# Side-chain substitutions in a minibinder for a LuxR-type domain

The target was an HTH luxR-type domain-containing protein from Burkholderiaceae.

Target sequence: MEQLMKREDSVPPLPLRGDARGVSPLSERECEVLRWAAAGKTSCEIGMILGVTERTINFHVASAISKLNASNKTHAAVKALLLGIIVFN

Starting binder: MSLEELTKEFVKAVKKNGDEAIEVLEKLAKESPEAAADVSEFKEVFEEARTKGLLEAVMSVYINNLEEDDGGKSKALRELLKEFIEAARKQ

All structures and binding effects described here were computed, not measured.

## 1. V61P

V61P moved predicted binding downward. In binder helix 4, valine had rested against target A38, V78 and F88. Proline lost F88, and binder E41 lost its hydrogen bond to target H75. Lacking a backbone NH, proline probably also strained the helix.

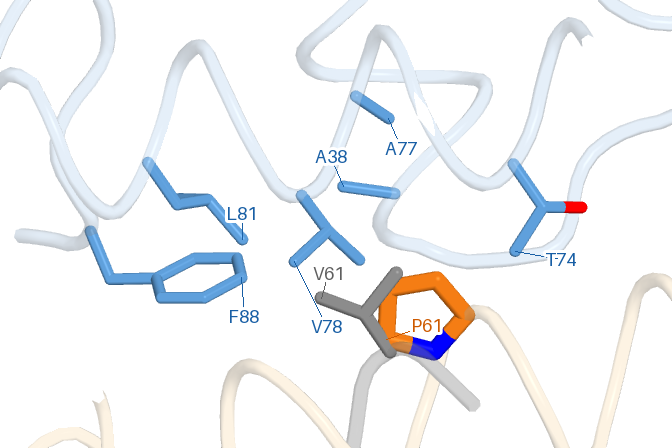
V61P beside target A38, V78 and F88, with the old side chain gray, the new one orange and target residues blue. Throughout, dashed lines are the polar contacts of just the one model drawn; the text counts only contacts that most of the models share.

## 2. E41D + Y62E

E41D + Y62E left predicted binding about as it was. In helix 3, the shorter aspartate kept the hydrogen bond to target S71 but lost the one to H75. In helix 4, glutamate only grazed target T74 and V78, where tyrosine had nestled. The contacts did not explain this tolerance.

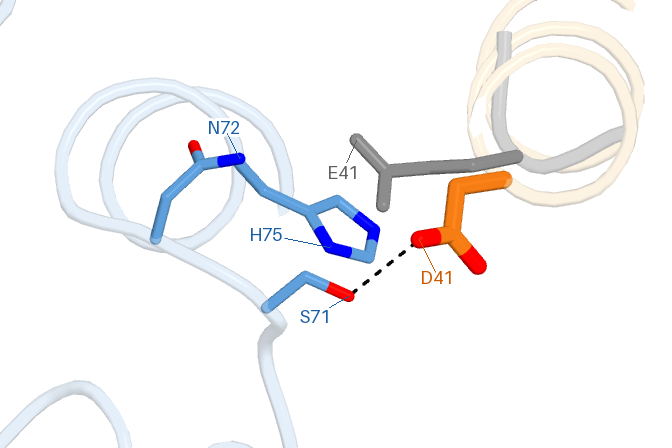
E41D near target S71, N72 and H75.

## 3. A49D

With A49D, predicted engagement faded sharply, and the complex could not be modelled reliably. This helix 3 alanine had just brushed target L82, so aspartate may have forced a charge into a tight, nonpolar spot.

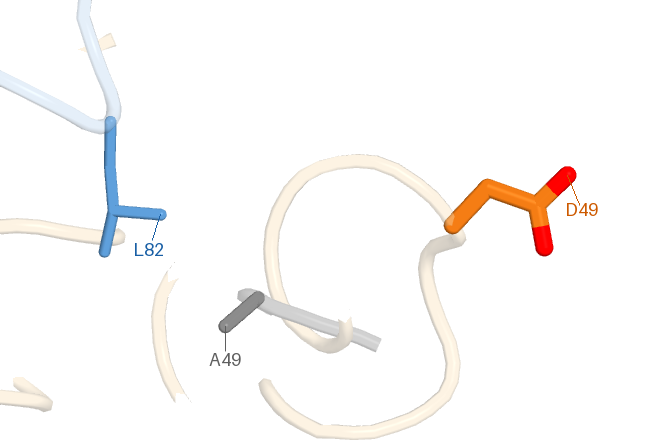
A49D near target L82, with the variant laid onto the earlier design's pose.

## 4. G72T

For G72T, the predicted direction was upward. The helix 4 glycine had made no lasting target contact, whereas threonine leaned against the target's N72, and binder E68 gained contact with target T42. Replacing flexible glycine may have steadied this end of the helix. The mutant became the incumbent.

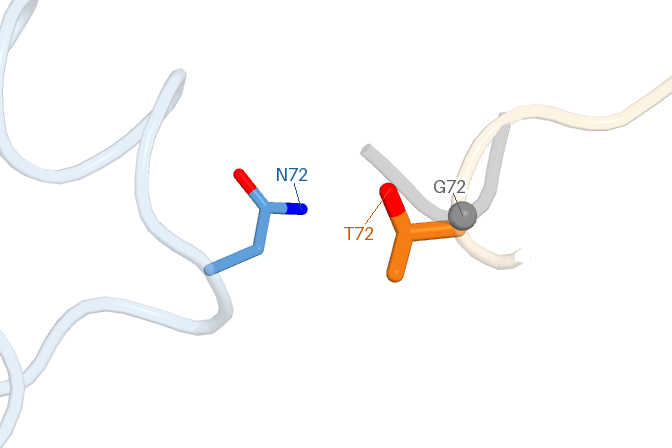
G72T beside target N72, with the old binder laid onto the new pose.

## 5. V45L

V45L had little effect on predicted binding and was not kept. The longer helix 3 side chain retained target V78 and reached H75, but binder E68 lost target T42. Gain and loss may have cancelled.

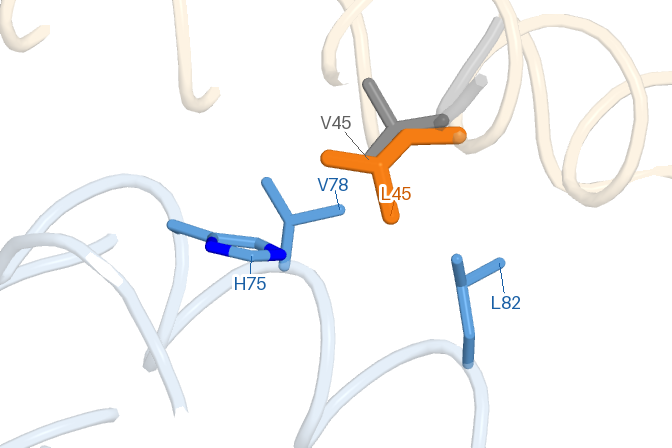
V45L near target H75, V78 and L82.

## 6. K52M + E68L

Predicted engagement held steady with K52M + E68L. In helix 3, methionine still lay against target L82 but could not make lysine's hydrogen bond to its backbone. In helix 4, leucine kept target T42 and added G40, giving up glutamate's salt bridge to target K73. Nonpolar contact apparently compensated, but the incumbent stayed.

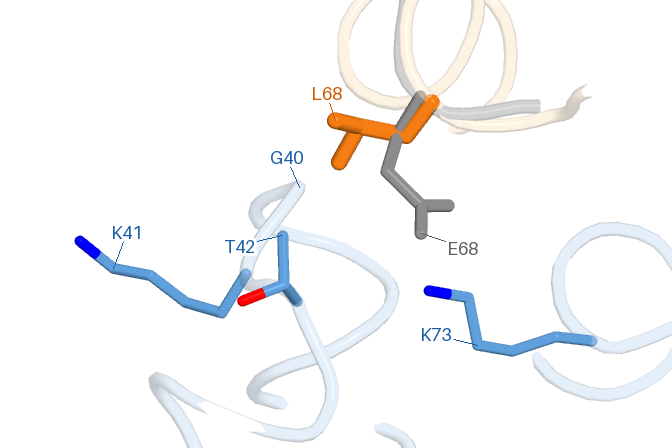
E68L near target G40, T42 and K73.

## 7. E41D + G53P

E41D + G53P sent predicted binding down. Aspartate again lost the hydrogen bond to target H75, although binder E44 formed one. Binder E68 and T72 lost target T42 and N72, respectively. Loop position 53 had no stable target contact with either residue. Since E41D had been tolerated in mutant 2, a proline-distorted loop was plausible but unproven.

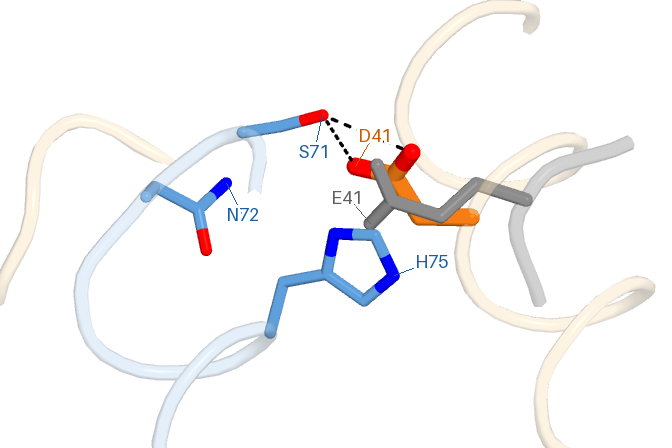
E41D beside target S71, N72 and H75.

## 8. L54D + Y62G

L54D + Y62G greatly weakened predicted binding and left no trustworthy arrangement of the complex. Both positions lay in helix 4, where leucine had covered target L82 and tyrosine T74 and V78. A charge facing leucine and the loss of an entire side chain could each have contributed.

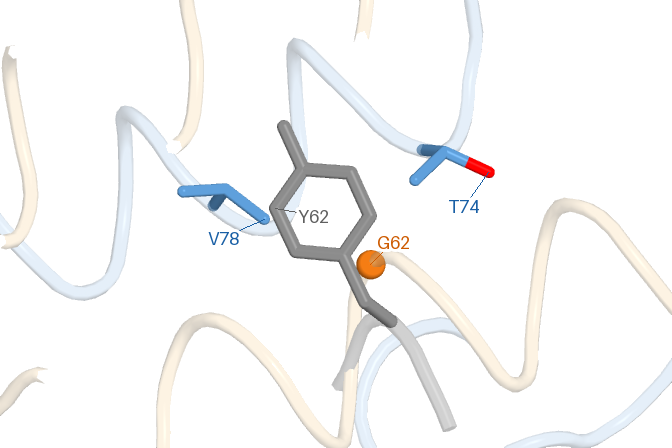
Y62G near target T74 and V78.

## 9. V45I + Y62F

The V45I + Y62F mutant's predicted engagement fell steeply. Phenylalanine preserved tyrosine's contacts with target T74 and V78, but isoleucine only skimmed H75 and valine's former partner, V78. Binder E41 lost target H75, and binder E68 lost target T42. These conservative substitutions may have shifted the docking, though neither was tested alone.

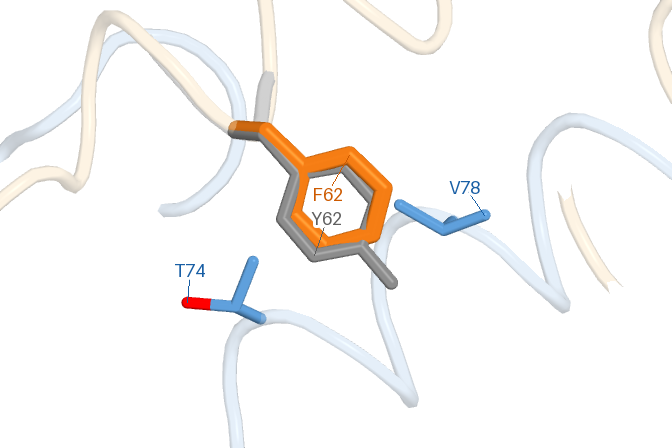
Y62F near target T74 and V78.

## 10. L54E + K73A

With L54E + K73A, predicted binding went down. Glutamate kept target L82 and reached L81, but brought a charge to these nonpolar residues, a likely cost. Alanine removed the binder loop lysine's faint contact with target T74, and binder E41 lost its hydrogen bond to target H75.

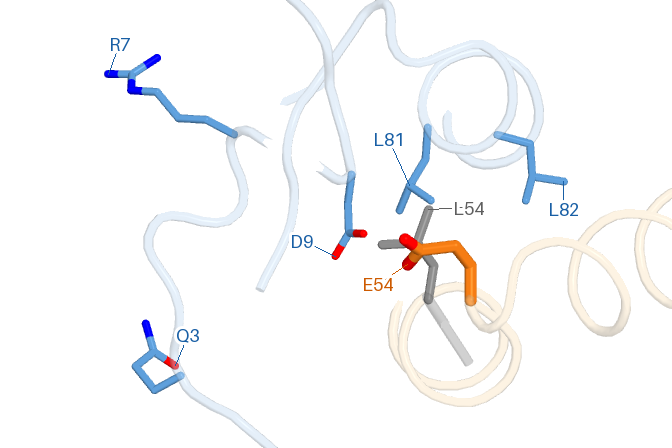
L54E with target L81 and L82, alongside Q3, R7 and D9.

## 11. A57I + N65Q

A57I + N65Q, both in helix 4, weakened predicted binding severely. Isoleucine settled against target F88, which alanine had only brushed. Glutamine met target T74 but lost asparagine's hydrogen bond to the A37 backbone. Binder E41 traded its bonds to target S71 and H75 for one to N72, and binder T72 lost that same N72. The longer amide may have upset this polar network.

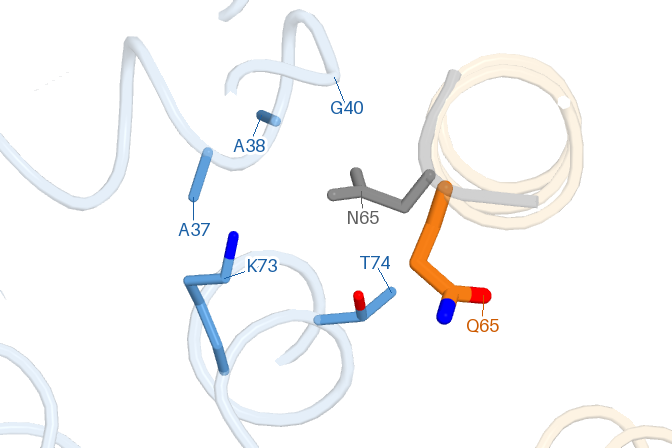
N65Q near target A37, K73 and T74.

## 12. L54M + V61I

Predicted engagement intensified with L54M + V61I. Methionine spanned target L81 as well as L82, while isoleucine added A77 and L81 to valine's A38, V78 and F88. Together they probably filled the hydrophobic surface more completely, though their separate shares were unknown. This mutant became the incumbent.

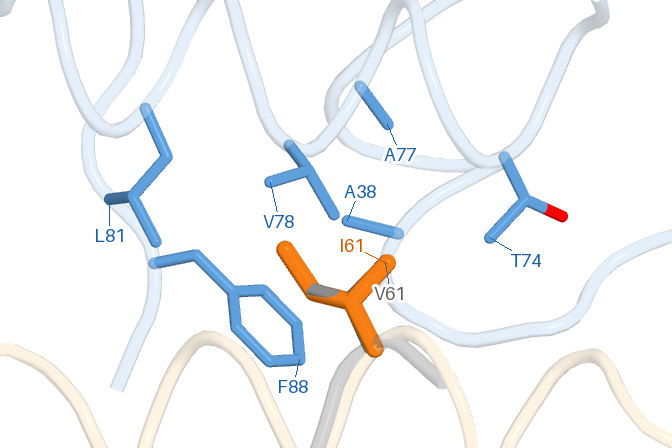
V61I among target A38, A77, V78, L81 and F88.

## 13. V45Y + M54V

V45Y + M54V drove predicted binding far down. Tyrosine kept target V78 and L82 and hydrogen-bonded to H75, but the short valine at 54 lost L81 and scarcely reached L82. Binder V58 also lost target L82, and binder E41 its bond to target S71. Excess bulk at 45, too little reach at 54, or both may have been responsible.

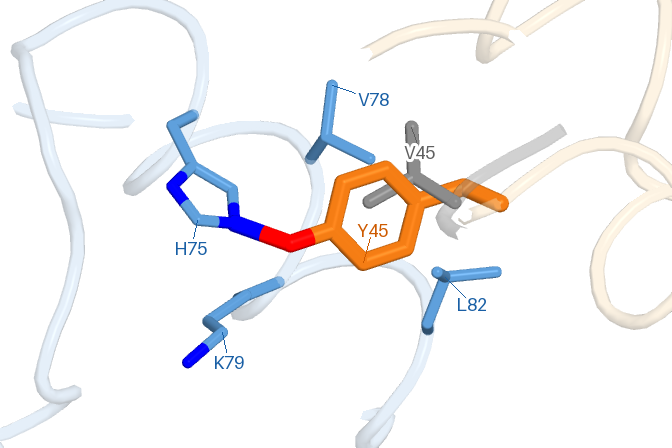
V45Y near target H75, V78 and L82.

## 14. K90A

K90A left predicted binding essentially unchanged, as might be expected of a helix 5 position where neither residue consistently met the target. It was not kept.

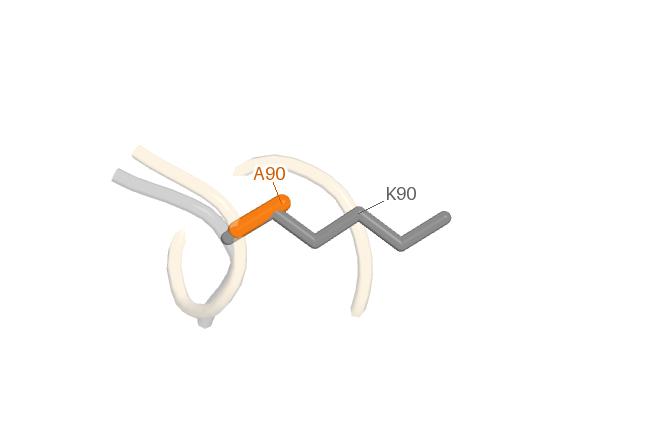
K90A, with the old binder laid onto the new pose and no target residue near enough to draw.

## 15. A57Q + S60R

The A57Q + S60R mutant's predicted engagement remained about level, so the incumbent stayed. Both longer helix 4 side chains lay against target F88, which alanine and serine had only grazed. The cost of ordering flexible, polar side chains may have offset the added contact.

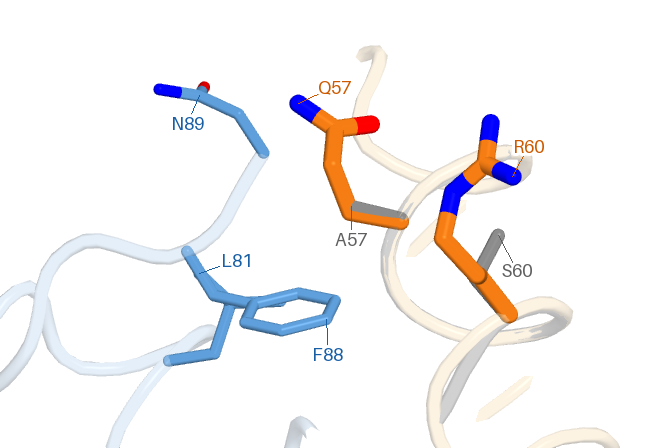
A57Q + S60R near target L81, F88 and N89.

## 16. F42I + A57Q

For F42I + A57Q, the predicted direction was downward. Glutamine hydrogen-bonded to the target F88 backbone, but binder E41 lost its bonds to target S71 and H75, and binder I61 lost target A77. Position 42, in helix 3, never held a target contact. Given the tolerance of A57Q in mutant 15, F42I may have disturbed the binder's own packing.

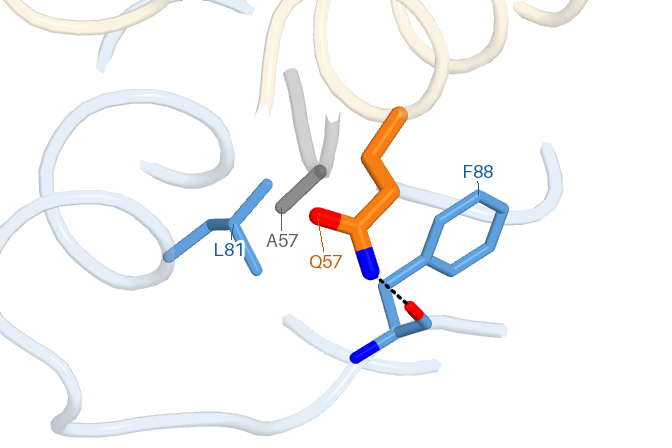
A57Q near target L81 and F88, with the old binder laid onto the new pose.

## 17. I61L

I61L weakened predicted binding. Leucine kept target A38, A77, V78 and F88 but lost L81. Because leucine and isoleucine are isomers, the difference probably lay in shape, with isoleucine's branching fitting this site better.

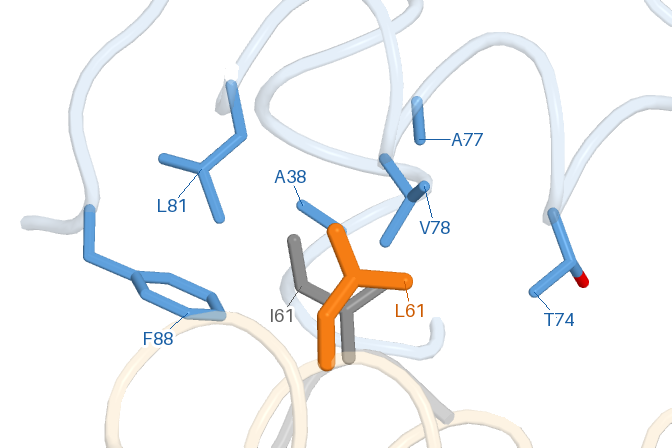
I61L among target A38, A77, V78, L81 and F88.

## What the predictions favored

The best design was mutant 12, carrying L54M + V61I + G72T, and its predicted binding was far better than the starting binder's.

Final binder: MSLEELTKEFVKAVKKNGDEAIEVLEKLAKESPEAAADVSEFKEVFEEARTKGMLEAVMSIYINNLEEDDGTKSKALRELLKEFIEAARKQ

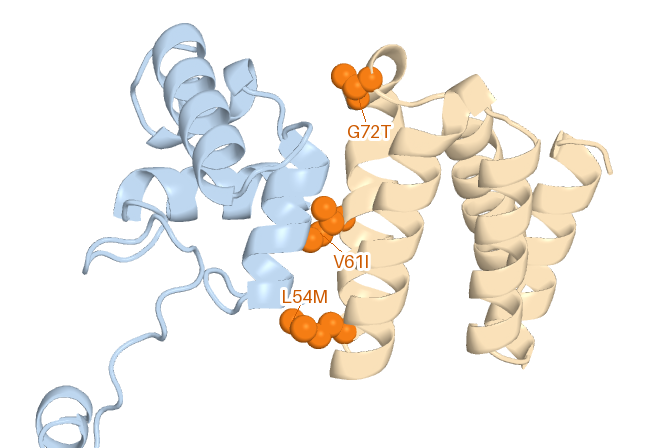
The final complex, with the target pale blue, the binder pale orange and the side chains changed from the start as orange spheres.

The predictions favored nonpolar side chains from binder helices 3 and 4 over target A38, A77, V78, L81, L82 and F88. Isoleucine at 61 and the long methionine at 54 did best as a pair, supported by V58, Y62 and valine or leucine at 45.

Around this patch, binder E41 hydrogen-bonded to target S71 and H75, and binder K52, N64 and N65 to the target backbone at L82, A38 and A37, respectively. Threonine at 72 was preferred to glycine, although its contact with target N72 did not persist in the final model. Extra contact with target F88 from positions 57 and 60 brought no predicted gain.

The clearest substitutions to avoid were aspartate at 49 and proline or leucine at 61. Evidence from paired substitutions also argued, less firmly, against acidic or short side chains at 54, isoleucine or tyrosine at 45, a longer amide at 65, and disturbing F42 or G53.